A tryptophan, with its broad ring and hydrogen-bonding nitrogen, was the most distinctive residue of the site on this target, an Immunity MXAN-0049 protein domain-containing protein from Bacteroides cellulosilyticus. The binder was a helical minibinder of 63 residues. All structures and binding outcomes here came from computational prediction, and none from an experiment.

Target sequence: MKYYQLIFNLSEESTAITFDHSINISSFELKKINSEEKADLSNTPILFKTDTKDGTKELDVNLSNHGSIIVSEKFKNIFQNEPLVFFPIELDNYSTYSKYYLIKIINFLDCVNETTTKLTYWTAENASFNKKLIGNYKTISNITIYEEKTKGINIFRLKKFTPIILVSQKFVDAFILNKCDGLKFIPVILSEQ

Starting binder: MTEQEKLEKLAVKGLKEFMDDGTVPKEYIEAMKKFSLKELFRIAEPYGISQFDVLHFYENVFD

Backbone model:
């Protein structure tokens, strides 16, 4: 099954509502949602401040100013059976057509072919500021993956480089069929076994 | 040149230092904090720094 690197579509975001920051959950706690760490989300719903200086267009997938992935109700209805957690958000002093959700991508997979992918690594010498990075990827390009290590999961993060999200052909087809917006997709190379 | 251009160059230097060594001088971090994440993506793109490199920095350096 083909896989794709998920890319936030910055040209679409240039005229869209910006989700700025949460008023009731710290950015430190929200960063944990993008990691394997457990976030403290005792304050629900999550309150977000919006910024409309760029425009008021509503997108199905958004990246907040602090790295949270925020999706429309349309997106949630399409992808609710995927391995995602949807946290309701409310917008401070702004009304939208859609309801919105912050998402957590549940799965972190170690599927990269480290021989053919162009990589540098965090070492003890260069990761003194954050020792948790040691052994993880510092830079990554020309990504190749082992298909069998994806476990057929349709959306997941790379375990050793969590900003990168991979999606299956099934995810991409559903996104396009339903005319969702906010993302672009770049094919990922499958490694020979 | 302009204060904006100077600030943008400091932000790019911070991203490059992070990608090379992981250690980023405080001056560069303070410059990067003047920009939204989307602005950092735009500033970084001409230098071959992807949105994922920017997010990697943001997730591991900013509090």
């Amino acid at each position: 099954m083909k896989y794709y690197q998920l890319i936030f579509n910055l040209s679409e975001e240039s005229t869209a509502i910006t989700f700025d920051h949460s008023i009731n959950i710290s950015s430190f706690e929200l960063k944990k949602i993008n990691s394997e760490e457990k976030a403290d989300l005792s304050n629900t719903p999550i309150l977000f401040k919006t910024d409309t200086k760029d425009g008021t267009k509503e997108l199905d997938v958004n990246l907040s100013n602090h790295g949270s992935i925020i999706v429309s109700e349309k997106f949630k209805n399409i992808f609710q059976n995927e391995p995602l957690v949807f946290f309701p958000i409310e917008l401070d002093n702004y009304s939208t057509y859609s309801k919105y959700y912050l998402i957590k991508i549940i799965n972190f997979l170690d599927c990269v072919n480290e021989t053919t992918t162009k990589l540098t690594y965090w070492t003890a010498e260069n990761a003194s500021f954050n020792k948790k990075l040691i052994g993880n990827y510092k830079t990554i390009s020309n990504i190749t993956i082992y298909e069998e290590k994806t476990k057929g999961i349709n959306i997941f993060r790379l375990k050793k480089f969590t900003p990168i999200i991979l999606v299956s052909q099934k995810f991409v087809d559903a996104f396009i069929l339903n005319k969702c917006d906010g993302l672009k997709f770049i094919p990922v190379i499958l490694s020979e076994q | 040149m302009t204060e904006q251009e100077k600030l943008e160059k400091l932000a790019v230097k911070g991203l490059k230092e992070f990608m090379d060594d992981g250690t980023v001088p405080k001056e560069y971090i303070e410059a990067m904090k003047k920009f939204s994440l989307k602005e950092l993506f735009r500033i970084a793109e001409p230098y071959g720094i992807s949105q994922f490199d920017v997010l990697h920095f943001y997730e591991n350096v900013f509090d």

In the starting model, the binder's helix 1 lay by the target's W122, F129 and K138, and helix 3 by its L10, L63 and N65. Helix 4 stretched across the target from F8 and P163 to K31 and H66. Each trial was built on, and compared with, the baseline, meaning the best design so far.

## Trial 1: positions 52 and 59

Changing F to L at position 52 and E to L at position 59 reduced predicted binding. Both lay in helix 4. L52 stayed against the target's P163 and I164 but traded Q5 and I7 for F161. L59 rested on the target's N34 and P163, unable to repeat the glutamate's hydrogen bond to T162. The binder's H56 also lost its bond to the target's W122, so weaker polar anchoring may have contributed.

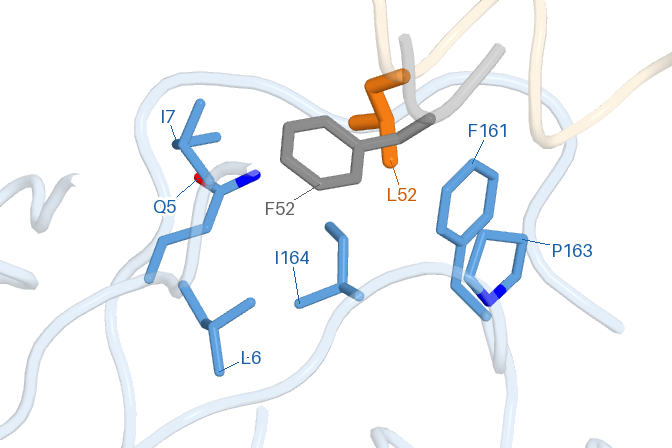
F to L at position 52 near the target's I7, P163 and I164, with the old side chain gray, the new one orange and target residues blue. Here and below, any dashes link polar atoms that lie close in one sampled model; a bond that most other predictions lack is treated as absent in the text.

## Trial 2: positions 20, 38 and 41

With D to F at position 20, K to Y at position 38 and F to I at position 41, predicted binding was essentially unchanged. Position 20 bonded to the target's K138 through its backbone, which phenylalanine could also supply. In helix 3, Y38 gave up the target's T18 but reached L10, L63 and N65, while the smaller I41 kept L10 and lost L63. Gains and losses may have balanced.

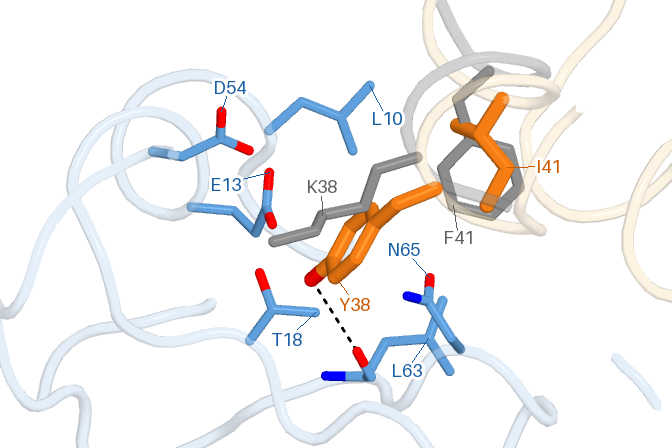
K to Y at position 38 and F to I at position 41, by the target's L10, E13 and L63.

## Trial 3: positions 19 and 58

Substituting M to A at position 19 and Y to H at position 58 gave a design expected to be a weaker binder. A19 kept the backbone bond to the target's K138 but no longer reached T139. H58 still leaned on the target's H66, without the tyrosine's hydrogen bond to it or its contacts with K31. Either shortened side chain could have been responsible.

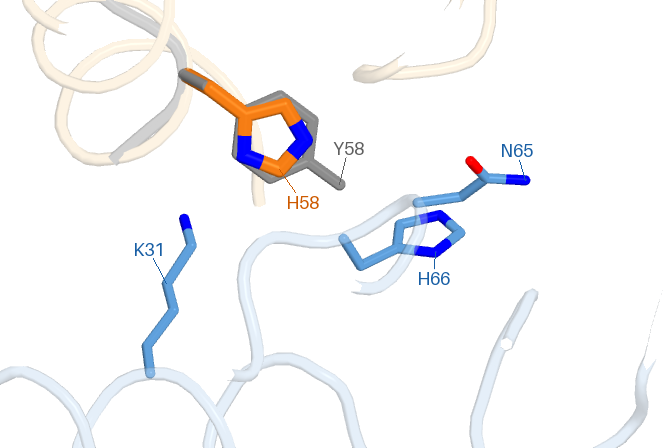
Y to H at position 58, beside the target's K31 and H66.

## Trial 4: positions 41 and 62

F to Q at position 41 and F to S at position 62 left predicted affinity about level. The polar Q41 only grazed the target's L10 and L63, and S62 lost the backbone bond to K31. Meanwhile the binder's S36 and L37 gained hydrogen bonds to the target's N65, and its R42 formed a salt bridge with the target's D54, perhaps compensating. Neither phenylalanine seemed essential.

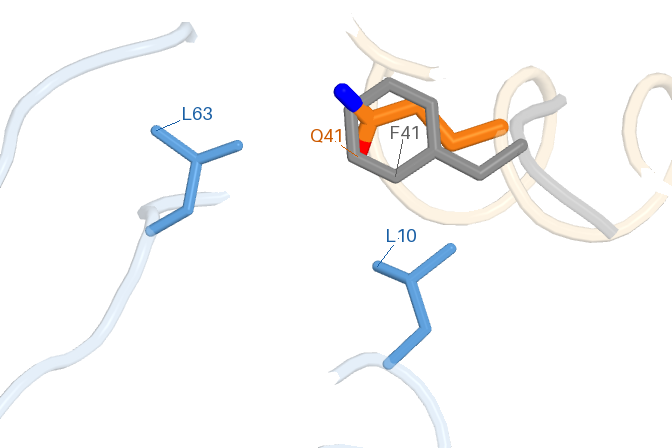
F to Q at position 41, facing the target's L10 and L63.

## Trial 5: positions 37 and 62

After L to E at position 37 and F to A at position 62, the design was less likely to bind, by the model. E37, in helix 3, bonded to the target's backbone at N65 and G67 but lost the leucine's nonpolar contact with L63. A62 made no lasting contact, and the binder's Y58 came away from the target's H66. A charge near that hydrophobic patch was one possible cost.

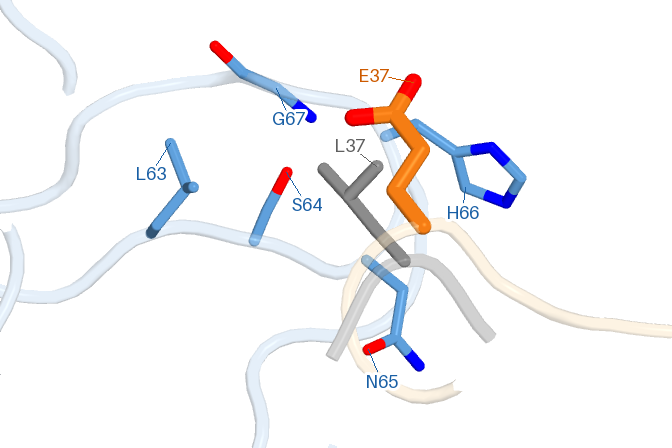
L to E at position 37, along the target's L63 to G67.

## Trial 6: positions 51, 52 and 60

Predicted affinity fell sharply with Q to N at position 51, F to W at position 52 and N to M at position 60. Q51 had lain against the target's F8 and bonded to its backbone; asparagine, one carbon shorter, did neither. W52 exchanged the target's P163 for F161, while M60 stayed on L133. The binder's H56 again lost its bond to the target's W122. Lost reach and added bulk were both plausible causes.

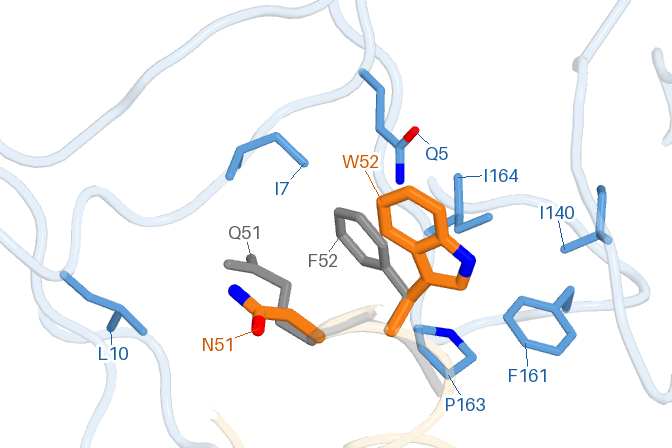
F to W at position 52 and Q to N at position 51, near the target's I7, L10 and F161.

## Trial 7: positions 36, 61 and 62

S to G at position 36, V to H at position 61 and F to Y at position 62 made little difference to predicted binding. Loop position 36 still only brushed the target's N65. H61 gained contact with the target's F129, while Y62 lost the backbone bond to K31. These positions appeared to form a tolerant rim.

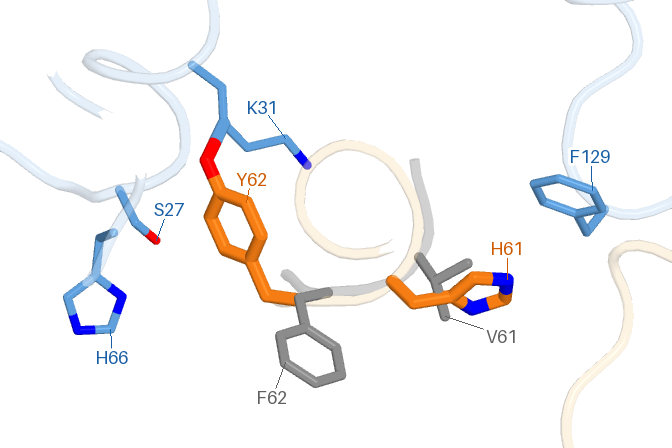
F to Y at position 62 and V to H at position 61, near the target's K31, H66 and F129.

## Trial 8: positions 51, 59 and 63

The design carrying Q to N at position 51, E to I at position 59 and D to E at position 63 was far inferior by the score. N51 again let go of the target's F8, and I59 could not bond to T162. At the binder's tip, E63 gained a hydrogen bond to the target's S27 and a salt bridge with K31, which apparently did not offset the losses.

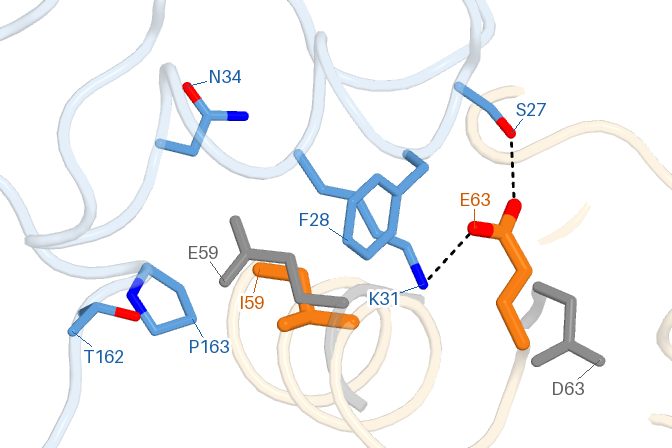
E to I at position 59 and D to E at position 63, near the target's S27, K31 and T162.

## Trial 9: positions 21, 37 and 51

D to N at position 21, L to Q at position 37 and Q to D at position 51 greatly reduced predicted binding. Position 21 remained peripheral. Q37 bonded to the target's backbone at N65 and G67 but left L63. D51, as short as asparagine, lost the target's F8. That recurring loss suggested that glutamine's reach mattered, although position 51 was never changed alone.

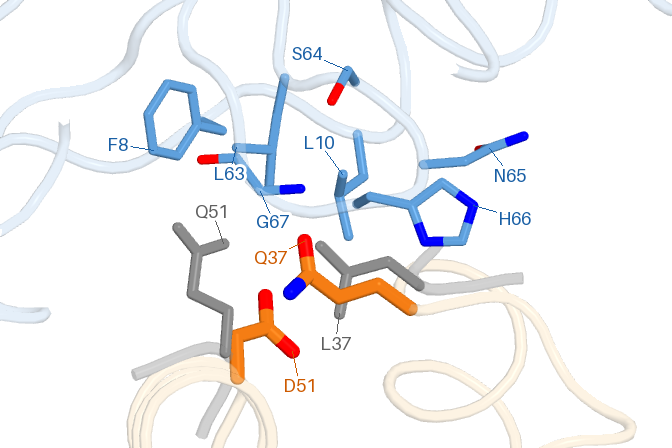
L to Q at position 37 and Q to D at position 51, near the target's F8, L63 and G67.

## Trial 10: positions 18 and 53

F to P at position 18 and D to E at position 53 produced what was expected to be a much weaker binder. Proline removed the ring that had rested on the target's W122 and F129, and the binder's M19 and D20 lost their backbone bonds to K138. Lacking an amide hydrogen, proline may also have distorted helix 1. Position 53 had little contact before and none that persisted afterward.

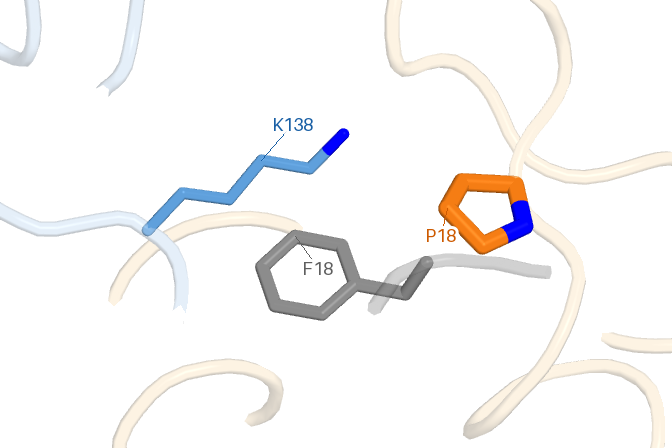
F to P at position 18 by the target's K138, with the old binder overlaid on the new pose.

## Trial 11: positions 41 and 63

Predicted affinity increased with F to M at position 41 and D to N at position 63. The flexible, nonpolar M41 kept contact with the target's L10 and L63. The binder's N63 hydrogen-bonded to the target's K31, which the aspartate had only skimmed. Its K38 also shifted from the target's E13 and T18 to the backbone of L63. Either substitution could have helped, and both entered the baseline.

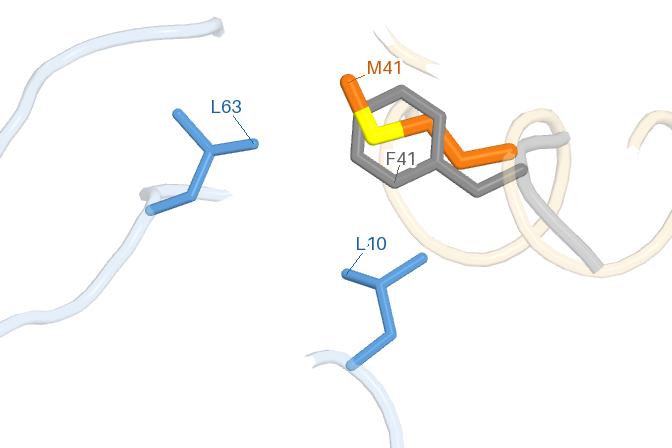
F to M at position 41, against the target's L10 and L63.

## Trial 12: positions 18, 37 and 59

F to Q at position 18, L to V at position 37 and E to F at position 59 lowered predicted affinity. Q18 lost the aromatic packing with the target's W122 and F129. The shorter V37 kept the target's N65 and H66 but missed L63. F59 settled against the target's N34 and P163, seemingly too little to make up for the rest.

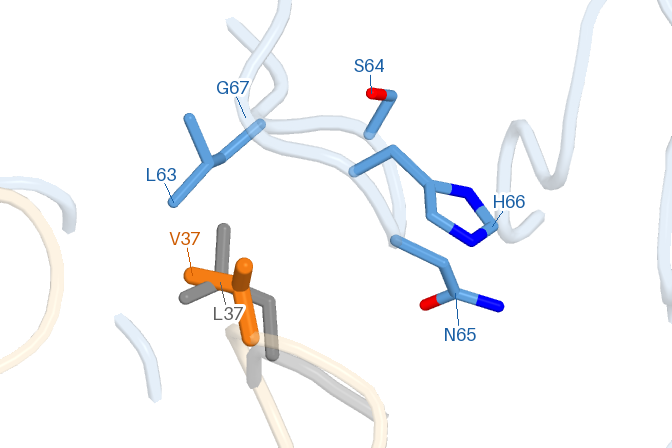
L to V at position 37, by the target's L63, N65 and H66.

## Trial 13: positions 23, 36 and 52

With T to K at position 23, S to N at position 36 and F to A at position 52, predicted binding was improved. K23 stayed off the target, and N36 lay against the target's N65 as serine had. A52 kept the target's P163 and I164 while giving up Q5 and I7. The contacts did not explain the gain, though a large side chain at position 52 appeared dispensable. All three substitutions joined the baseline.

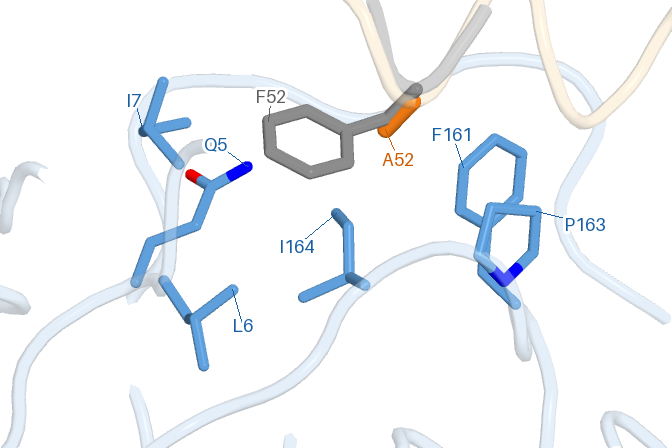
F to A at position 52, near the target's I7, P163 and I164.

## Trial 14: positions 44 and 59

A to G at position 44 and E to D at position 59 left the design about as likely to bind, by the model. Position 44 had no stable target contact either way. D59 kept the negative charge but lost the backbone bond to the target's K31 that E59 made in this baseline, at no evident cost.

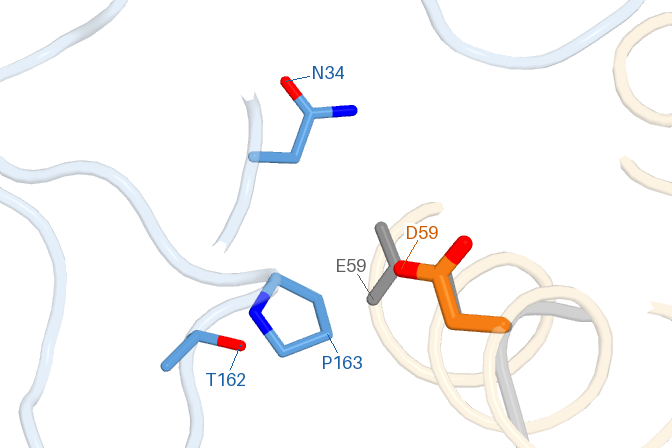
E to D at position 59, near the target's N34, T162 and P163.

## Trial 15: positions 18, 37 and 42

The combination of F to L at position 18, L to I at position 37 and R to Y at position 42 was inferior by the score. L18 made a backbone bond to the target's K138 but lost W122 and F129, suggesting that hydrophobicity alone could not replace the ring. I37 reproduced the leucine's contacts, while Y42 lost the arginine's bond to the backbone of the target's L10.

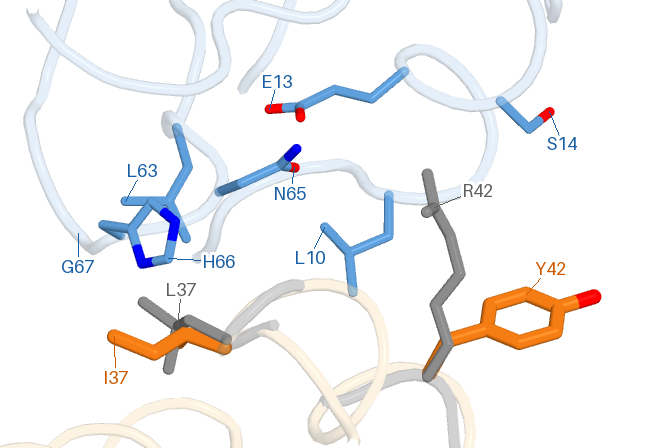
L to I at position 37 and R to Y at position 42, near the target's L10, N65 and H66.

## Trial 16: positions 18, 37 and 63

Predicted binding was reduced by F to D at position 18, L to M at position 37 and N to Q at position 63. D18 swapped aromatic packing for a salt bridge with the target's K138, which lost its backbone bonds to the binder's M19 and D20. M37 added contact with the target's L63, while Q63 scarcely met K31. Disruption around helix 1 probably contributed.

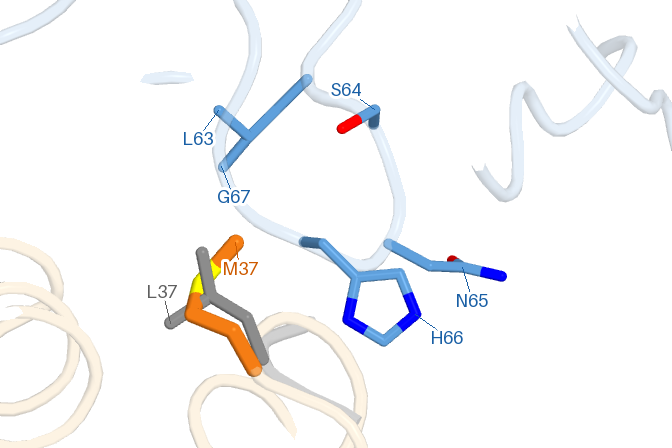
L to M at position 37, by the target's L63, N65 and H66.

## The resulting design

The best design came from trial 13 and retained the substitutions from trial 11. It was expected to bind more strongly than the start, and its interface was modelled with confidence.

Final binder: MTEQEKLEKLAVKGLKEFMDDGKVPKEYIEAMKKFNLKELMRIAEPYGISQADVLHFYENVFN

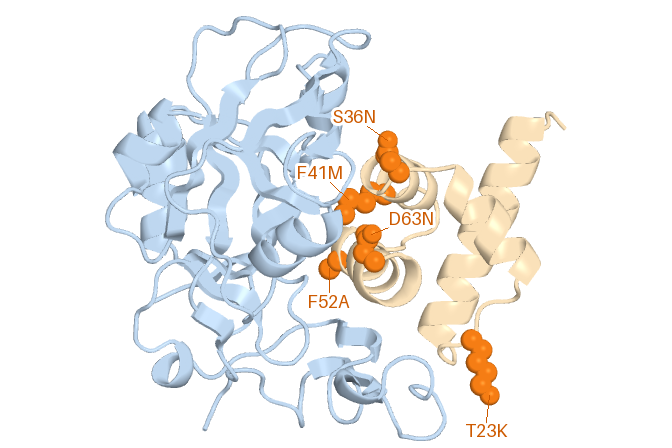
The final complex, with the target pale blue, the binder pale orange and side chains that differ from the start as orange spheres.

Because substitutions came in groups, each position's role remained an inference. The predictions most consistently favored an aromatic F18 against the target's W122 and F129, and a Q51 long enough to bond to the backbone of the target's F8. They also favored keeping the binder's L37 beside the target's N65 and H66, its M19 by K138 and T139, and its Y58 on H66. The binder's H56, never substituted, bonded to the target's W122.

The preferred design placed a flexible nonpolar M41 on the target's L10 and L63, a small A52 on P163 and I164, and a short amide at position 63 by K31. Positions 20, 44 and 61 appeared tolerant. The predictions argued against removing the ring at position 18, especially for proline, shortening position 51, or replacing the acid at position 59 with a hydrophobic residue. New polar contacts did not rescue designs that had lost the hold on the target's F8 or the ring against its W122 and F129.